# Design review: a minibinder for a phage tail assembly chaperone

## The starting interface

The starting design is a 75-residue helical minibinder: MNYTKEEIEEIKKLAQEAAEFAVKEGGFTNPPILDKASRKAVEKAMEKGIKDKLQLSLLLRGLIIEAAEELEAQQ

Its target is phage tail assembly chaperone protein E (or 41 or 14) from Pseudomonadota, possibly a single domain of it: MTMTIKLREPVQINGATVGVLHLRRPKVRDLEAIDKVAGETAKTVALIANLAEWTPDQVRELDAADFAAASKAVAEMLGNG

Every structure and outcome here comes from computation, with nothing measured in an assay.

The binder rests mainly on its helix 3. Leu54 meets target Leu78, Leu58 lies against target Leu47, Val74 and Ala75, and Ile65 covers target Ala64, Phe67 and Ala68. Arg61 hydrogen-bonds to target Thr41 and Thr44, while Glu66 and Glu69 form salt bridges with target Lys72 and Arg8, respectively. From helix 2, Asp35 also hydrogen-bonds to target Thr41.

Each candidate is compared with its parent, the best design so far, and all mutations are in the binder.

## Helix 1 and the helix 3 face

Given Gly26 to Phe, binding is expected to be greatly diminished. This helix 1 glycine has no stable contact with the target, and the candidate cannot be placed reliably, so the contacts do not explain the loss.

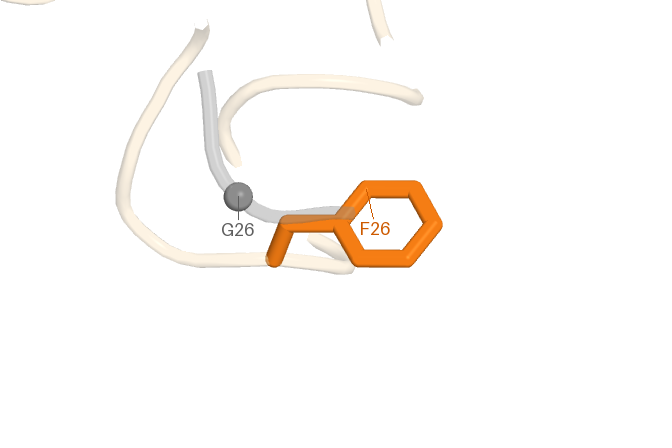
Gly26 to Phe, with no target residue near enough to draw; close-ups show old side chains in gray, new ones in orange and target residues in blue. Dashes in these pictures mark polar contacts in a single prediction; a bond that most other predictions lack is treated as absent in the text.

Leu59 to Glu is predicted to make a much worse binder. The helix 3 leucine only grazes target Lys72 and Ala75, and the glutamate candidate has no dependable binding arrangement. Placing a charge at the rim may be costly in this parent.

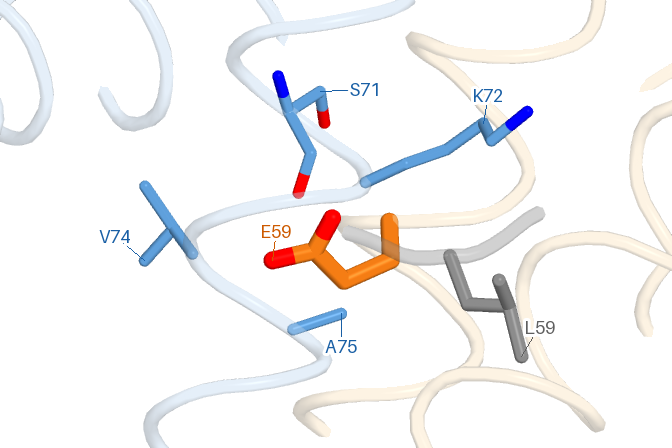
Leu59 to Glu, laid onto the parent's pose beside target Ser71, Lys72, Val74 and Ala75.

Following Leu56 to Ile, predicted binding is essentially unaltered. Neither side chain engages the target steadily from this helix 3 position. Binder Asn2 picks up target Gly79 and binder Gln55 picks up target Leu78, without evident benefit, so the parent stays.

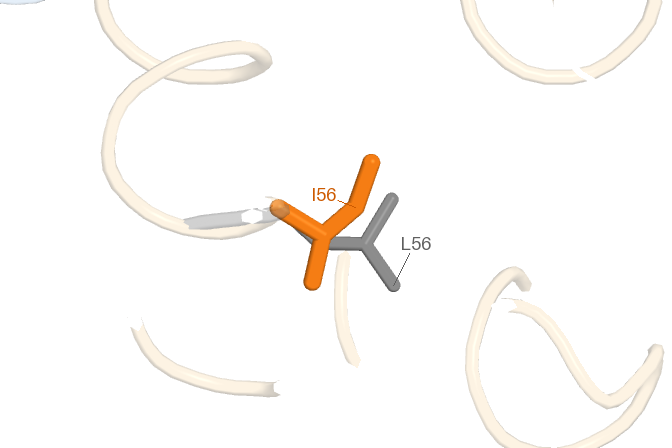
Leu56 to Ile, with no target residue close enough to show.

Arg61 to Trp sharply weakens modelled binding. The arginine lies against target Glu40, Thr41, Thr44 and Phe67 and hydrogen-bonds to both threonines. With tryptophan, the complex becomes uncertain. A rigid, bulky ring probably cannot reproduce the reach and hydrogen bonding of arginine.

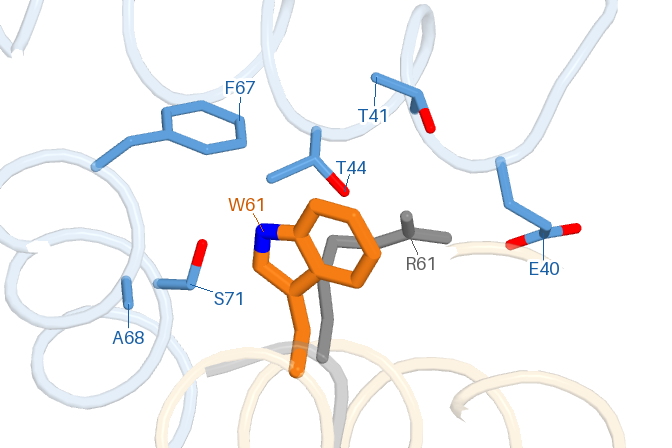
Arg61 to Trp among target Glu40, Thr41, Thr44 and Phe67.

Given Glu66 to Gln, the expectation is diminished binding. Glutamine still touches target Lys72 and adds contact with target Ala68, but a hydrogen bond replaces the salt bridge to the lysine. Since the side chains are similar in size, the missing charge is the likely cause. The starting design remains the parent.

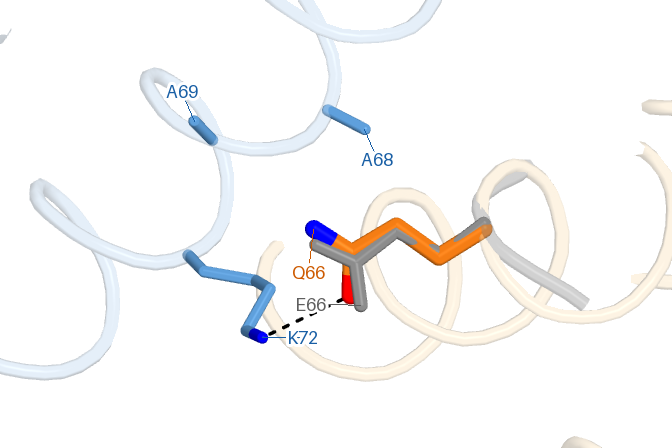
Glu66 to Gln beside target Ala68, Ala69 and Lys72.

## Contacts from helices 2 and 3

Pro31 to Thr is predicted to be a neutral change. In helix 2, proline just brushes target Thr41, whereas threonine settles against it. Closer contact alone appears insufficient, and the mutation is not kept.

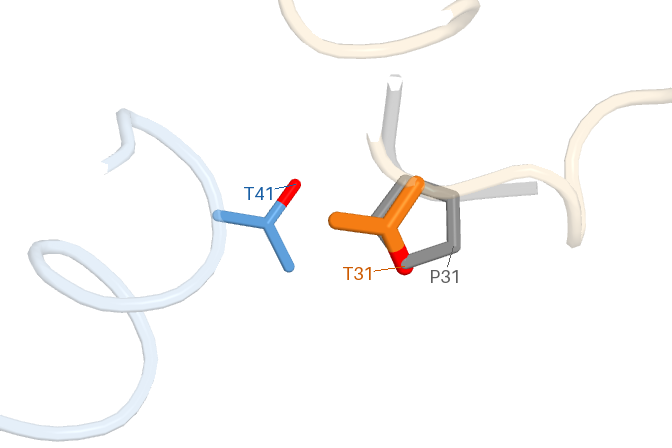
Pro31 to Thr next to target Thr41.

Following Asp35 to Thr, Leu63 to Gly and Ile65 to Phe together, computed binding is greatly reduced. In the parent, Asp35 hydrogen-bonds to the side chain and backbone of target Thr41, Leu63 leans on target Lys72, and Ile65 covers the patch around target Phe67. The candidate has no reliable placement. Lost hydrogen bonds, a helix loosened by glycine or crowding by the ring could each contribute.

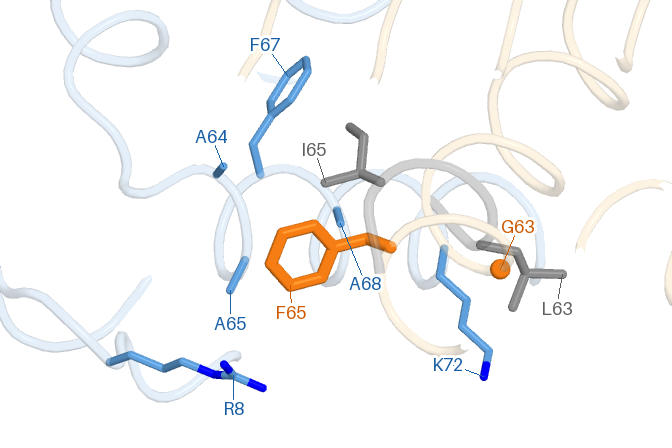
Ile65 to Phe and Leu63 to Gly, with target Arg8, Ala64, Ala65, Phe67, Ala68 and Lys72.

Glu66 to His is predicted to weaken binding severely. The parent's salt bridge to target Lys72 gives way to a complex too uncertain to interpret. Like glutamine, histidine lacks the negative charge, and its ring may also be less able to adjust to the lysine.

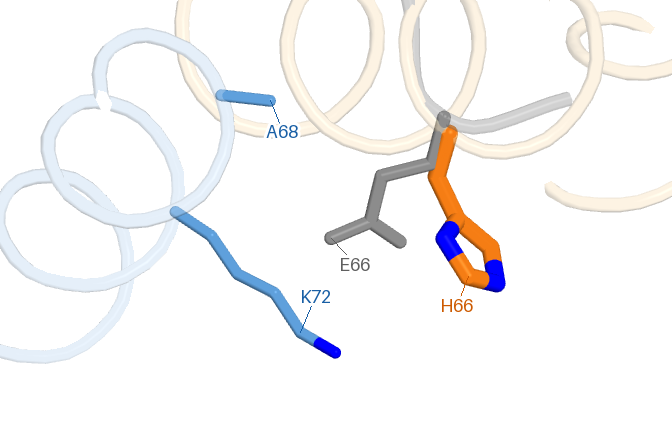
Glu66 to His near target Ala68 and Lys72.

Given Pro31 to Val, binding is expected to improve. Valine turns proline's glancing contact with target Thr41 into steady packing. The similarly shaped threonine makes that contact without a gain, which suggests that a methyl group suits this spot better than a hydroxyl. The Val31 candidate becomes the parent.

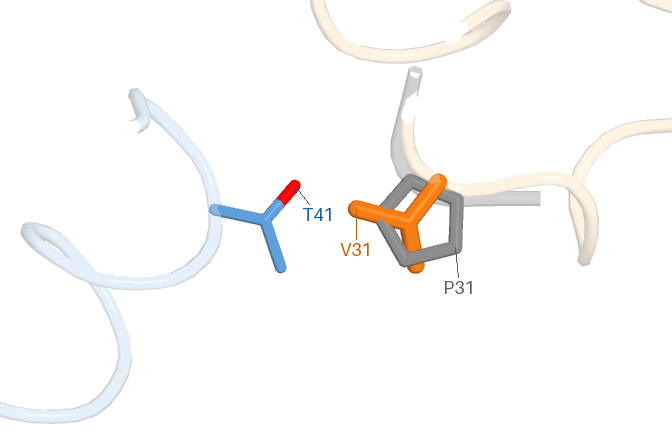
Pro31 to Val next to target Thr41.

## Helix 1 and the patch around target Ala64

Gly26 to Phe, now on the Val31 parent, is predicted to give a much worse binder. Neither glycine nor phenylalanine holds a contact with the target, although binder Glu69 gains packing and a hydrogen bond to the backbone of target Ala65. These contacts leave the loss unexplained, and the parent is unchanged.

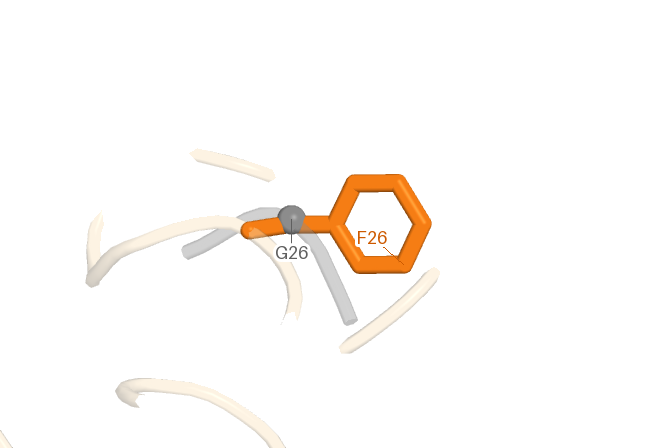
Gly26 to Phe, with no target residue within drawing range.

Following Glu69 to Leu, modelled binding is enhanced. The helix 3 glutamate pairs with target Arg8 but also sits near the like charge of target Asp63. Leucine gives up the salt bridge and rests on target Ala64 and Ala65. Relief of repulsion and added nonpolar packing plausibly outweigh the lost pairing. Leu69 is carried forward.

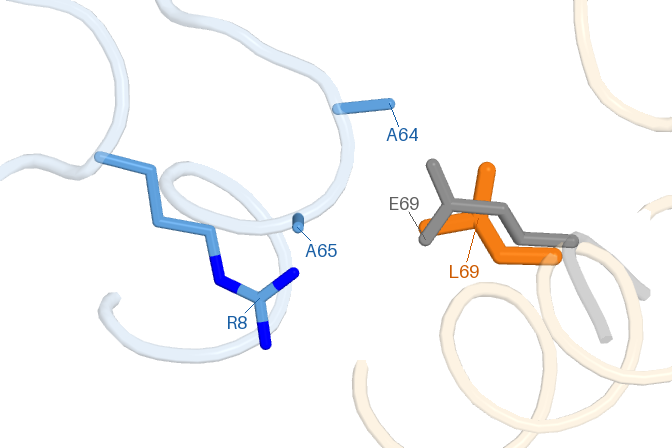
Glu69 to Leu with target Arg8, Ala64 and Ala65.

Combining Glu10 to Leu, Gly26 to Phe and Leu59 to Glu improves predicted binding. Position 10, in helix 1, has no stable target contact before or after. Phe26 now reaches target Ala64 and Phe67, a nonpolar surface suited to a ring, and Glu59 lies against target Ala75, which leucine only grazes.

Other contacts shift too. Binder Phe21 gains target Thr41 and Phe67, and binder Glu25 forms a salt bridge with target Arg60. In helix 2, Val31 leaves target Thr41, while Asp35 loses its contact with target Glu40 and its hydrogen bond to the Thr41 backbone.

Helix 1 thus seems to take over part of the interface from helix 2. Phe26 and Glu59 each fare badly alone in earlier parents, so their effects may depend on each other, on Leu10 or on inherited mutations such as Leu69. No single mutation can take the credit, and all three pass into the new parent.

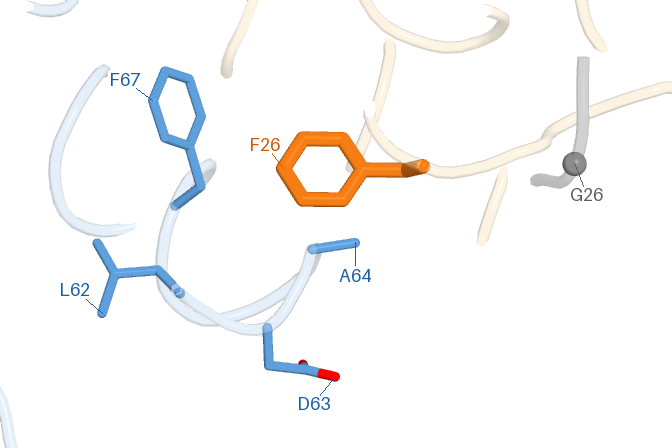
Gly26 to Phe, with the old binder laid onto the new pose beside target Leu62, Asp63, Ala64 and Phe67.

## Packing along helices 3 and 1

Given Glu59 to Ser, expected binding is about the same. Glutamate rests against target Ala75, while the shorter serine hardly reaches it. Neither that packing nor the charge appears important in this parent, which keeps Glu59.

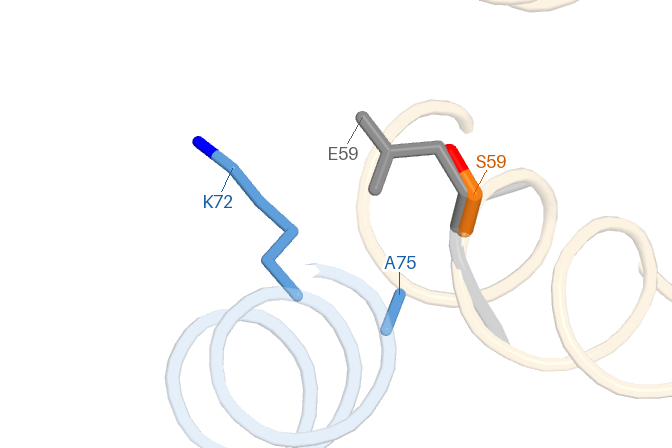
Glu59 to Ser near target Lys72 and Ala75.

Leu69 to Ile is computed to be a neutral change. Both side chains cover target Ala64 and Ala65, suggesting that nonpolar character matters more here than where the chain branches. Leu69 stays.

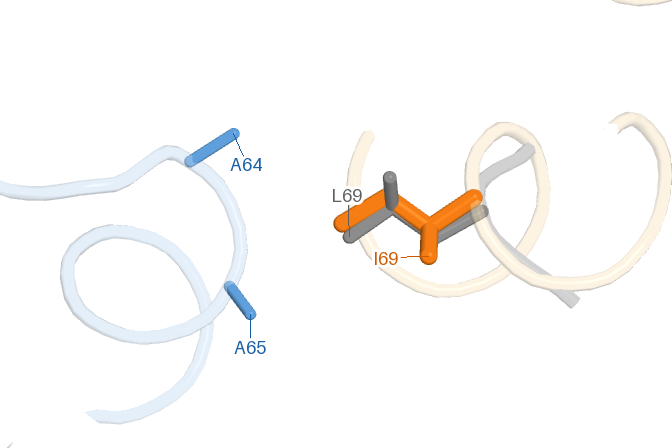
Leu69 to Ile beside target Ala64 and Ala65.

Following Phe21 to Val, Gly49 to Ile and Leu58 to Gly together, predicted binding falls steeply. In the parent, Phe21 touches target Thr41 and Phe67, and the loop residue Gly49 has no lasting target contact. Leu58 nestles among target Thr44, Ile48, Ser71, Val74 and Ala75, with its backbone hydrogen-bonded to that serine. The candidate yields no trustworthy complex. Removing such a central leucine is a plausible cause, but its effect cannot be separated from losing the ring or restricting the loop.

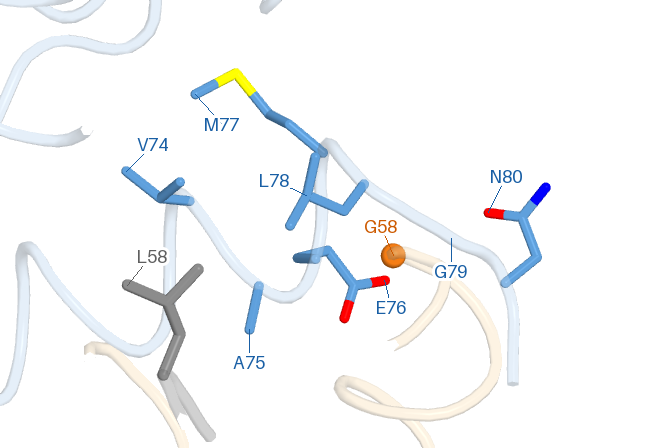
Leu58 to Gly, laid onto the parent's pose near target Val74, Ala75, Leu78 and their neighbours.

Ile65 to Phe has no appreciable effect on modelled binding. The ring keeps isoleucine's contacts with target Ala64 and Ala68 and adds target Phe67. Elsewhere, binder Phe21 and Glu25 gain packing against target Val45 and Arg60, respectively, while binder Glu66 loses packing against target Lys72. These shifts may cancel, and Ile65 is retained.

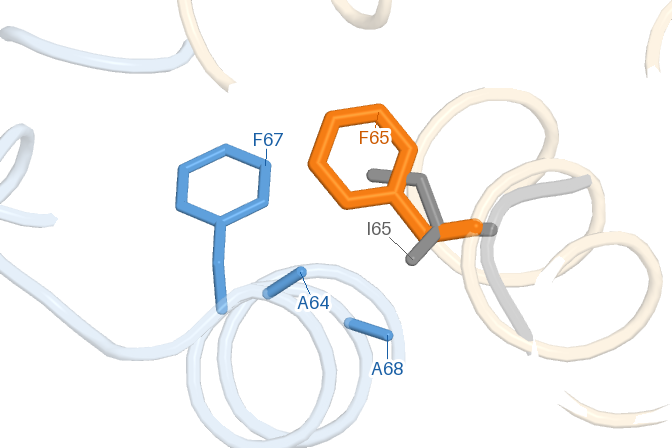
Ile65 to Phe with target Ala64, Phe67 and Ala68.

Given Phe21 to Met, binding is expected to be largely unaltered. Methionine touches target Thr41 and Phe67 just as phenylalanine does, so a flexible hydrophobic chain seems able to replace the ring. Binder Arg61 gains contact with target Glu40, and binder Ile65 with target Phe67. The parent keeps Phe21.

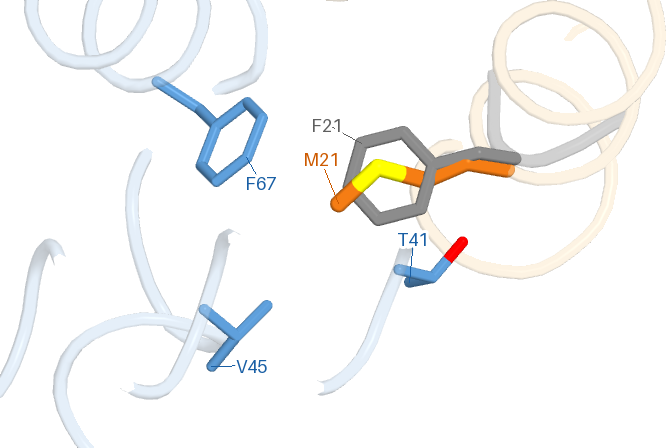
Phe21 to Met beside target Thr41, Val45 and Phe67.

## The interface as a whole

The best design carries Glu10 to Leu, Gly26 to Phe, Pro31 to Val, Leu59 to Glu and Glu69 to Leu: MNYTKEEIELIKKLAQEAAEFAVKEFGFTNVPILDKASRKAVEKAMEKGIKDKLQLSLELRGLIIEAALELEAQQ

It is predicted to bind far better than the starting design, and its interface is modelled with confidence.

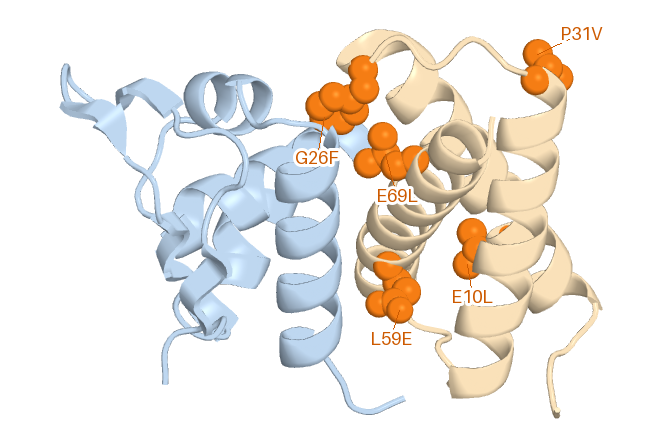
The final complex, with the target in pale blue, the binder in pale orange and side chains that differ from the start as orange spheres.

The predictions favor a hydrophobic stripe along binder helix 3: Leu54 against target Ile34 and Leu78, Leu58 between target Ile48 and Val74, Ile or Phe at 65 over target Ala64 and Ala68, and Leu or Ile at 69 over target Ala64 and Ala65. Beside it, they favor Arg61 for hydrogen bonding to target Thr41 and a negative Glu66 opposite target Lys72. Binder Lys53 and Ser57 engage target Glu40, and binder Gln55 bonds to the backbone of target Ala75, though these positions, like 54, are untested.

Helix 1 extends the nonpolar surface onto target Phe67 with Phe or Met at 21 and with Phe26, which is favored only in the combination found here. The predictions argue against Trp at 61, Gln or His at 66, and an acidic residue at 69 near target Asp63. Glycine at 58 or 63 is also suspect, although that evidence comes only from combined mutations.